The target was Transfer Agent, from Rhizobiaceae.

Target sequence: MANSNRGSVSLKAGDKEYTLSFSVNALCELEDAFGMPIQKIGSIFNDAENITVKDVRKLICAALHDHHPEVEINEAGKIATDAGLPSCMEKIGKAFQLAFPEARGNANPRIARSSAR

Starting minibinder sequence: SAIEPFLAGYIYGVFAYMIQRVAEEYDELDDDEILEKIVEKIENFIDDEKNLLKNFTVTIEVDEDDLTLDVTIKDKKSGKEIEIYAEFEKDN

This is the structural model for those sequences.
């Protein structure tokens, strides 16, 4: 099961449940897949009508690998379809939101806290 | 629609990344100088990604006395907000 205290989000796809997260390795995978830095990747998703299934598949595949390293890109596409693309996008957004505060905030003693509200 | 929640979470993640990166990279600077660099990075992102942010209002509040940064990302349509709050340790 997903544990939100560790920067993870649960995604239900049919009868199955998956755990999504963006570790440093998952973020590197995204940068490799899109060929651009993480802060630029969002521009691909500026307009809903221009979003491709291939792009969503890359997002979910990277987010799956931290807890499901055996999942390949075609299976990630099926998982996204079974969960529903709107649900996938919402959960991927939450995974991004959770990706940074825990690991990086603990490593820097000058920043006492950060939080999502 | 699902695109706005995705974008809000993504933008949050990018800003949180920038806060941590600047604090790590410029750890020799005073805290107020680090805050200034963080604000600059966020403002440059907003300027560079206007289309991405077209449905969001980003508010940046800095308190130089308390050494705090408060960034709010508001979805213009739903009114929902995500807040990033960062506070530096005060020296005696």
């Amino acid at each position: 099961m997903a544990n939100s205290n560790r920067g993870s989000v649960s995604l239900k796809a049919g009868d199955k449940e998956y755990t999504l997260s963006f570790s440093v390795n998952a973020l590197c995978e995204l940068e490799d897949a899109f060929g651009m830095p993480i802060q630029k990747i969002g521009s691909i998703f500026n307009d809903a009508e221009n979003i491709t299934v291939k792009d969503v598949r890359k997002l979910i595949c990277a987010a799956l690998h931290d807890h499901h390293p055996e999942v390949e890109i075609n299976e990630a596409g099926k998982i996204a379809t079974d969960a529903g693309l709107p649900s996938c996008m919402e959960k991927i957004g939450k995974a991004f939101q959770l990706a940074f505060p825990e690991a990086r905030g603990n490593a820097n003693p000058r920043i006492a806290r950060s939080s999502a509200r | 629609s699902a695109i706005e929640p995705f974008l809000a979470g993504y933008i949050y993640g990018v800003f949180a990344y920038m806060i941590q990166r600047v604090a790590e990279e410029y750890d020799e600077l005073d805290d107020d100088e680090i805050l200034e660099k963080i604000v600059e990075k966020i403002e440059n992102f907003i300027d560079d990604e206007k289309n991405l942010l077209k449905n969001f209002t980003v508010t940046i509040e800095v308190d130089e006395d308390d050494l705090t940064l408060d960034v709010t990302i508001k979805d213009k349509k739903s009114g929902k907000e995500i807040e990033i709050y960062a506070e530096f340790e005060k020296d005696n």

All structures and binding effects described here were computed, not measured.

## Variant 1

The binder received Leu7→Tyr and Glu89→Asn. Leu7, in its first helix, had grazed target Gly42 and Phe45, while loop residue Glu89 had made a backbone hydrogen bond with target Arg110. Predicted binding was weaker. Tyr7 hydrogen-bonded to the backbone of target Phe45 and Asn46, but Asn89 made no lasting contact, a loss that may have outweighed the gain.

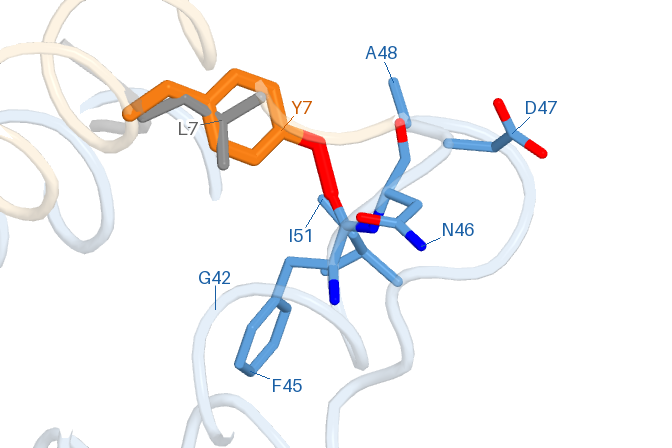
Leu7→Tyr near target Phe45 and Asn46, with the old side chain gray, the new one orange and target residues blue. Throughout, dashed lines are the polar contacts of just the one model drawn; the text goes by what most predictions agree on, which may be fewer bonds.

## Variant 2

Gln20→Trp replaced a first-helix residue hydrogen-bonded to the backbone of target Phe100, and Leu52→Phe a loop residue resting on target Gly42 and Asn46. Computed binding went down sharply. Trp20 lay against target Pro101 and Ile111 without that bond, and Phe52 added target Ser43. The binder shifted, perhaps to accommodate the larger side chains.

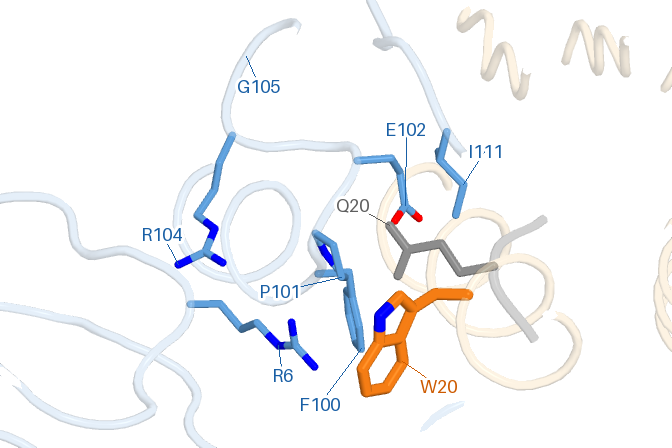
Gln20→Trp near target Phe100, Pro101 and Ile111.

## Variant 3

The first helix received Phe6→Gly, Tyr10→Trp, Tyr12→Arg and Ala23→Ser. Phe6 had filled a hydrophobic patch of target Phe45, Leu59, Met89, Ile92 and Phe96. Tyr10 had hydrogen-bonded to the backbone of target Ile38, Gln39 and Gly42. Tyr12 had touched target Gln97 and Ala116, and Ala23 target Asn108 and Ile111.

The predicted effect was strongly negative, and no reliable complex emerged. Glycine removes hydrophobic bulk and destabilizes helices, making it a plausible but unisolated cause.

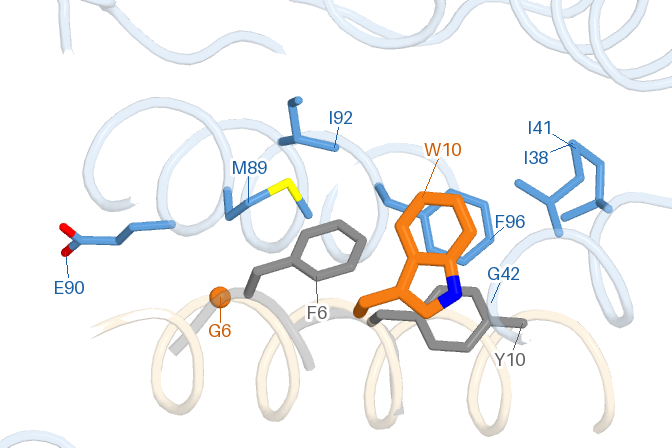
Tyr10→Trp and Phe6→Gly near target Ile38, Met89, Ile92 and Phe96.

## Variant 4

Tyr10→Phe removed the hydroxyl facing the target backbone around Gln39, and Glu89→Pro altered the residue paired with target Arg110. Predicted binding was much weaker. Phe10 packed against target Ile41, Gly42 and Phe96 without hydrogen bonds, and Pro89, lacking an amide hydrogen, left Arg110. Either loss could have contributed.

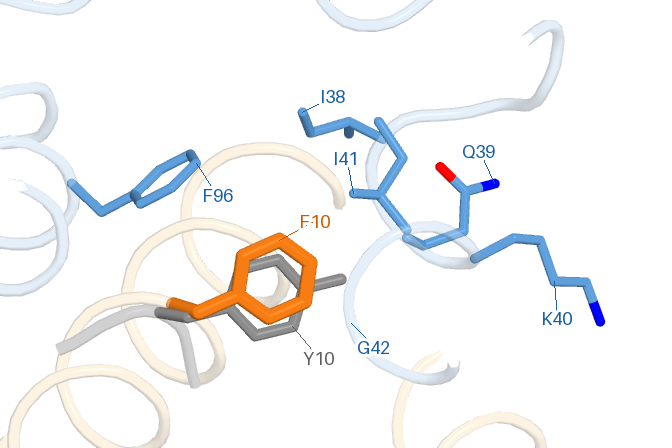
Tyr10→Phe near target Ile38, Gln39, Gly42 and Phe96.

## Variant 5

Gly9→Arg enlarged a first-helix position that had brushed target Gly93, Phe96 and Gln97, while Tyr85→Phe changed a strand residue lying on target Arg113. The pair was predicted to be deleterious. Arg9 hydrogen-bonded to target Gln97, and Phe85 to the backbone of target Ser114. However, Arg9 sat near the like-charged target Lys94, and binder Phe6 lost target Leu59 and Phe96, suggesting repulsion and disturbed packing.

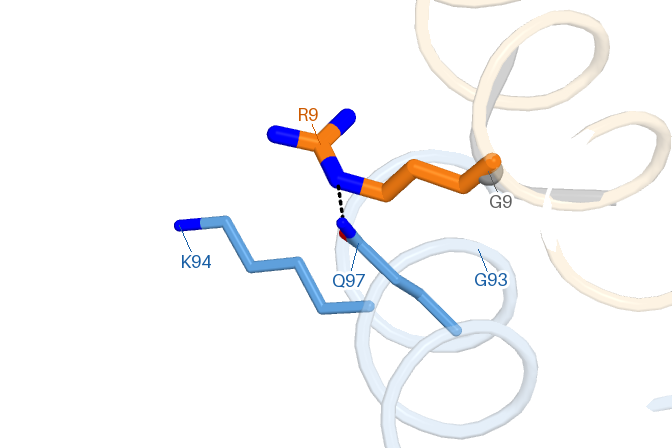
Gly9→Arg near target Gly93, Lys94 and Gln97.

## Variant 6

Leu7→Gln was combined with Tyr12→Phe. Leu7 had scarcely reached the target, whereas Tyr12 had contacted target Gln97 and Ala116. Computed binding went up, and this variant became the parent. Gln7 hydrogen-bonded to the backbone of target Phe45 and Asn46, and Phe12 kept only Gln97. The amide probably suited this backbone better than leucine, although Tyr7 had bonded there too, and the whole binder moved.

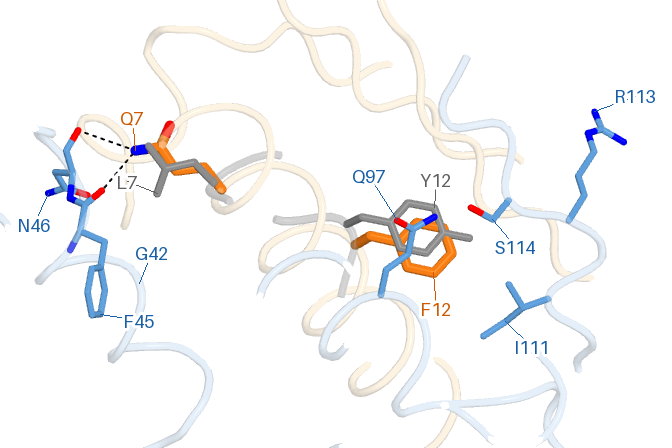
Tyr12→Phe and Leu7→Gln near target Gln97, Phe45 and Asn46.

## Variant 7

Tyr17→Lys replaced a first-helix ring lying on target Ile38 and Phe100, and Asn44→Lys a second-helix residue without stable target contact. The predicted effect was negative. Lys17 kept Phe100 but lost Ile38, and Lys44 remained unengaged, so reduced hydrophobic coverage was a likely reason.

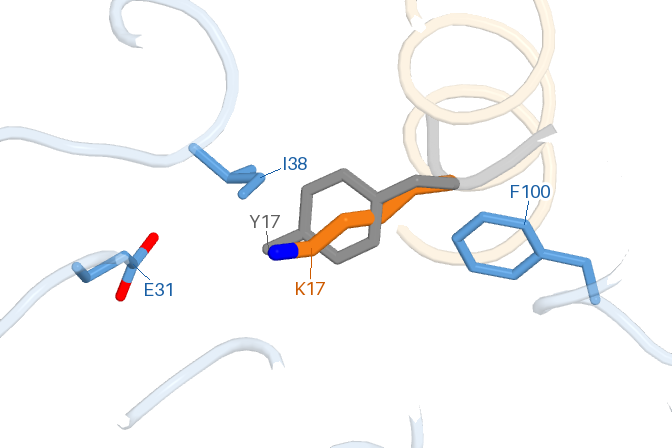
Tyr17→Lys near target Glu31, Ile38 and Phe100.

## Variant 8

The mutations were Phe12→His, beside target Gln97, and Glu83→Gln, at a strand position skimming target Arg113 and Ser114. They were predicted to be neutral, and the parent was retained. His12 still rested on Gln97 and Gln83 was disengaged, suggesting that either ring sufficed and that the acid mattered little.

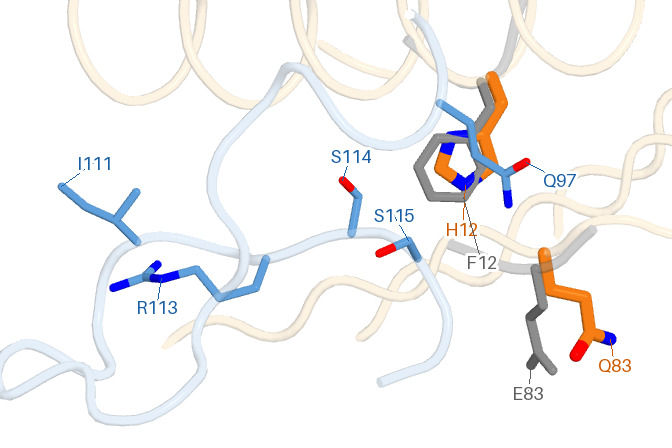
Phe12→His and Glu83→Gln near target Gln97, Arg113 and Ser114.

## Variant 9

Tyr10→Phe was paired with Tyr17→Lys. In the parent, Tyr10 had hydrogen-bonded to the backbone of target Ile38, Gln39, Ile41 and Gly42, and Tyr17 had covered target Ile38 and Phe100. Computed binding fell steeply. Phe10 stayed well packed but lost its hydrogen bonds, and Lys17 again lost Ile38. The drop exceeded that of variant 7, which shared Lys17, implicating the Tyr10 hydroxyl.

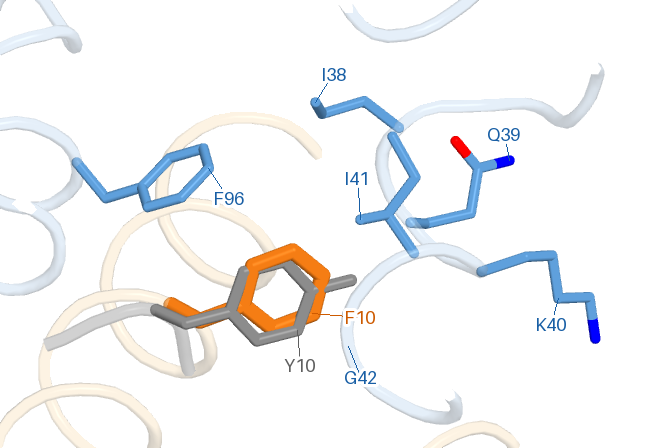
Tyr10→Phe near target Ile38, Gln39, Ile41 and Gly42.

## Variant 10

This variant carried Gln7→Leu, Phe12→Leu, Lys54→Pro and Glu87→Ser. Gln7 had bonded to target Phe45 and Asn46, Phe12 had touched target Gln97, loop residue Lys54 had formed a salt bridge with target Asp47, and Glu87 had grazed target Asn108 to Arg110.

Predicted binding was far weaker. Leu12 kept Gln97 and Ser87 remained marginal, but Leu7 and Pro54 gave up their polar contacts, probably loosening the hold on target Phe45 to Asp47.

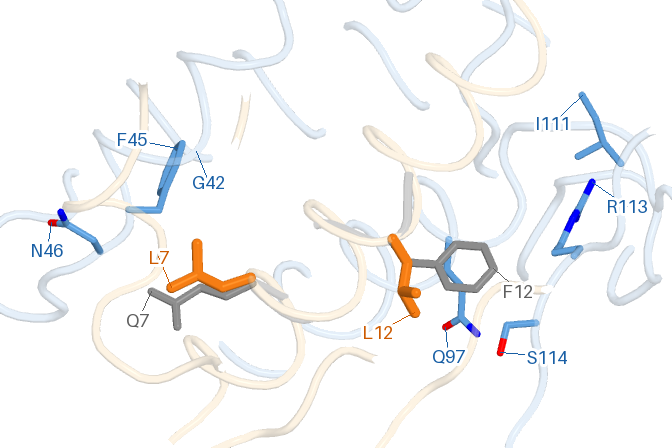
Phe12→Leu and Gln7→Leu near target Gln97, Phe45 and Asn46.

## Variant 11

Pro5→Arg, in the first helix, accompanied the loop mutations Glu49→Asp, Leu52→Lys and Glu89→Asp. Pro5 had brushed target Glu90 and Gly93, Glu49 had paired with target Lys40, Leu52 had contacted target Gly42 and Asn46, and Glu89 target Asn108. The set was predicted to be highly deleterious. The complex could not be modelled with confidence, so no contacts were available to explain why.

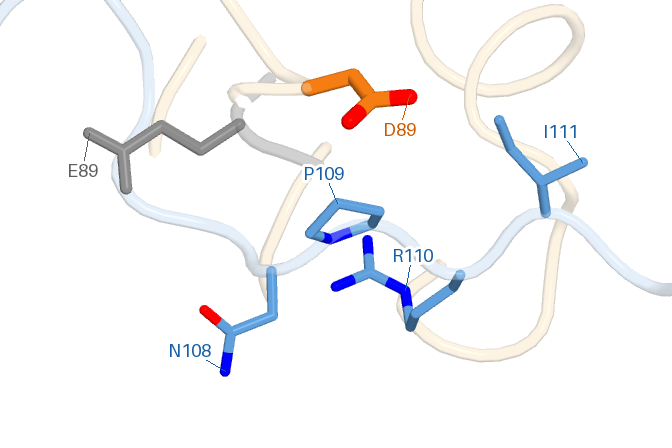
Glu89→Asp near target Asn108, Pro109 and Arg110.

## Variant 12

Gly13→Met added a side chain where the first helix had hardly touched target Phe96 and Phe100, and Lys54→Arg altered the partner of target Asp47. Predicted binding was stronger, and both mutations were carried forward. Met13 packed against target Ile38, Phe96 and Phe100, apparently filling a hydrophobic gap. Arg54 kept the salt bridge and added a hydrogen bond to the backbone of target Asn46. Either could have helped.

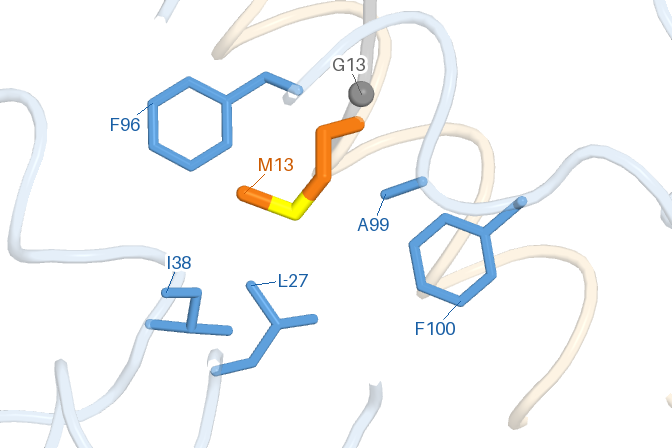
Gly13→Met near target Ile38, Phe96 and Phe100.

## Variant 13

Leu52→Phe was combined with Glu83→Gln. Leu52 had contacted target Gly42 and the backbone of Asn46, and Glu83 had skimmed target Ala112. Computed binding was essentially unchanged, and the parent stayed. Phe52 packed against target Gly42, Phe45 and Asn46 but lost the backbone hydrogen bond, possibly an even exchange. Gln83 made no stable contact.

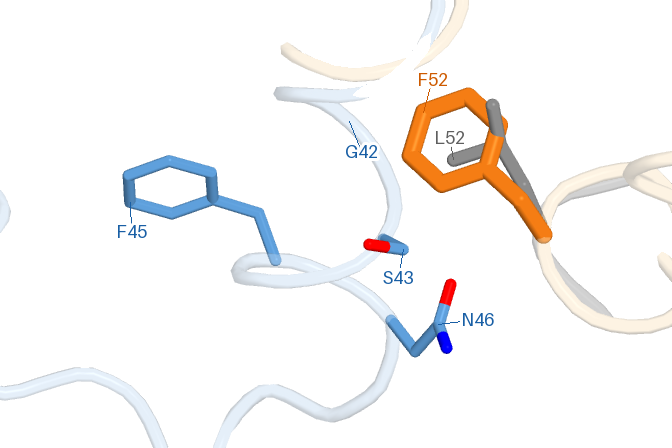
Leu52→Phe near target Gly42, Phe45 and Asn46.

## Variant 14

Phe12→His and Glu83→Gln were applied to the newer parent, in which Phe12 lay on target Gln97 and Glu83 near target Ala112. The predicted effect was again neutral, and neither was kept. His12 preserved its contact and Gln83 only grazed target Arg113 and Ser114, consistent with tolerance at both positions.

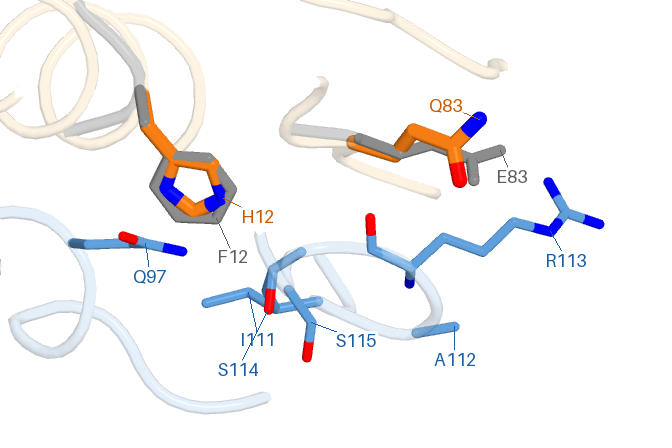
Phe12→His and Glu83→Gln near target Gln97, Ala112 and Arg113.

## Variant 15

The mutations were Tyr17→Lys, Gln20→Trp, Glu49→Gln and Glu83→Gln. Tyr17 had covered target Ile38 and Phe100, Gln20 had touched Phe100, Glu49 had paired with target Lys40, and Glu83 had been peripheral. The combination was predicted to be beneficial and became the parent.

In a shifted complex, Trp20 packed against target Glu102, Ala103 and Pro109 and hydrogen-bonded to the backbone of target Ala107. Binder Arg21 gained a salt bridge with target Glu102. Lys17 now kept both Ile38 and Phe100, while Gln49 lost its salt bridge and Gln83 was disengaged. Lys17 and Trp20 had each appeared in variants with weaker predicted binding, so their value probably depended on context, perhaps including the neighboring Met13.

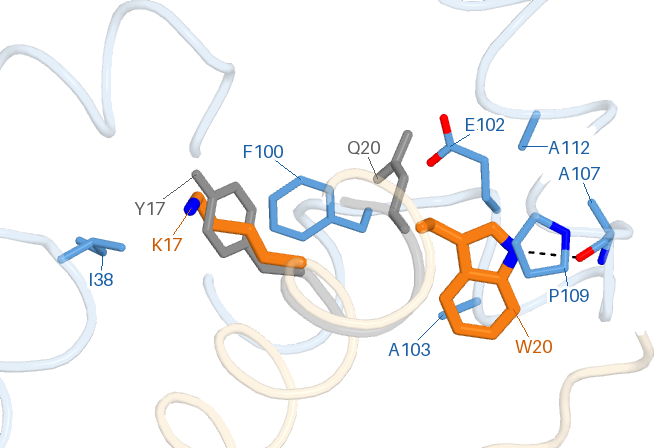
Gln20→Trp and Tyr17→Lys near target Ile38, Phe100, Glu102 and Pro109.

## Variant 16

Met13→Ile changed the residue spanning target Ile38, Phe96 and Phe100, and Ile82→His a strand residue lying on target Gln97. Computed binding went down markedly. His82 hydrogen-bonded to Gln97, but Ile13 reached only Phe96, and binder Trp20 lost its bond to target Ala107. The shorter, branched isoleucine probably could not fill the space methionine had occupied.

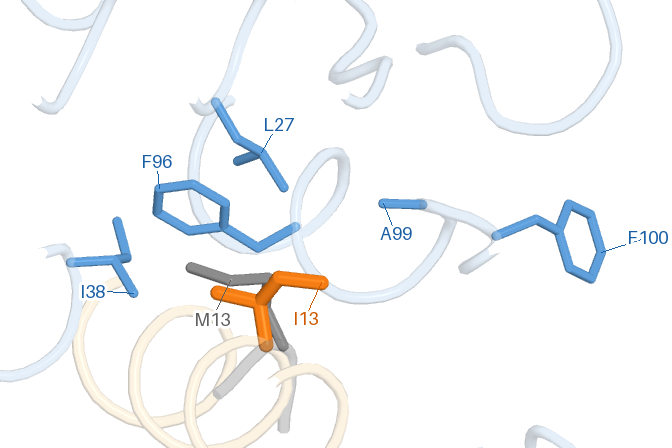
Met13→Ile near target Ile38, Phe96 and Phe100.

## Final design and target preferences

Variant 15 was the best overall, with a confidently modelled interface and far stronger predicted binding than the start. It carried Leu7→Gln, Tyr12→Phe, Gly13→Met, Tyr17→Lys, Gln20→Trp, Glu49→Gln, Lys54→Arg and Glu83→Gln.

Final sequence: SAIEPFQAGYIFMVFAKMIWRVAEEYDELDDDEILEKIVEKIENFIDDQKNLLRNFTVTIEVDEDDLTLDVTIKDKKSGKEIQIYAEFEKDN

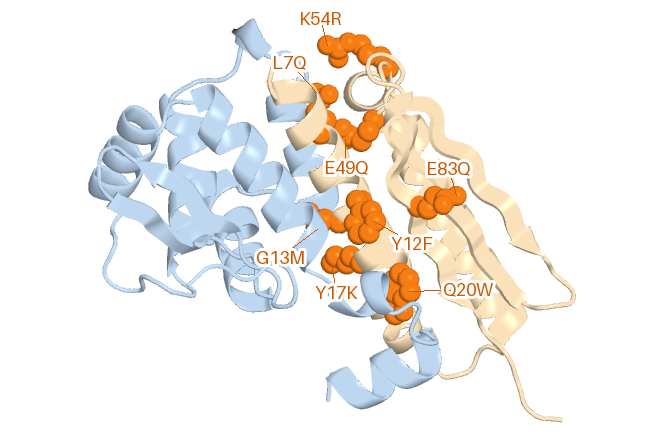
The final complex, with the target pale blue, the binder pale orange and mutated side chains as orange spheres.

Although no mutation was tested alone, the predictions favored an interface carried by the binder's first helix. Its hydrophobic anchors were aromatic Phe6, against target Phe45, Met89, Ile92 and Phe96, and long, flexible Met13, against target Ile38, Phe96 and Phe100. Hydrogen bonding to the target backbone favored Tyr10 at Ile38 to Gly42 and Gln7 at Phe45 and Asn46. A basic residue at binder position 54 suited target Asp47, and Trp20 suited target Pro109 in the later background. Binder positions 12, 52 and 83 tolerated moderate changes.

The predictions argued against stripping the side chain from binder position 6, removing the Tyr10 hydroxyl, shortening Met13, putting proline at loop positions 54 or 89, and placing positive charge beside target Lys94.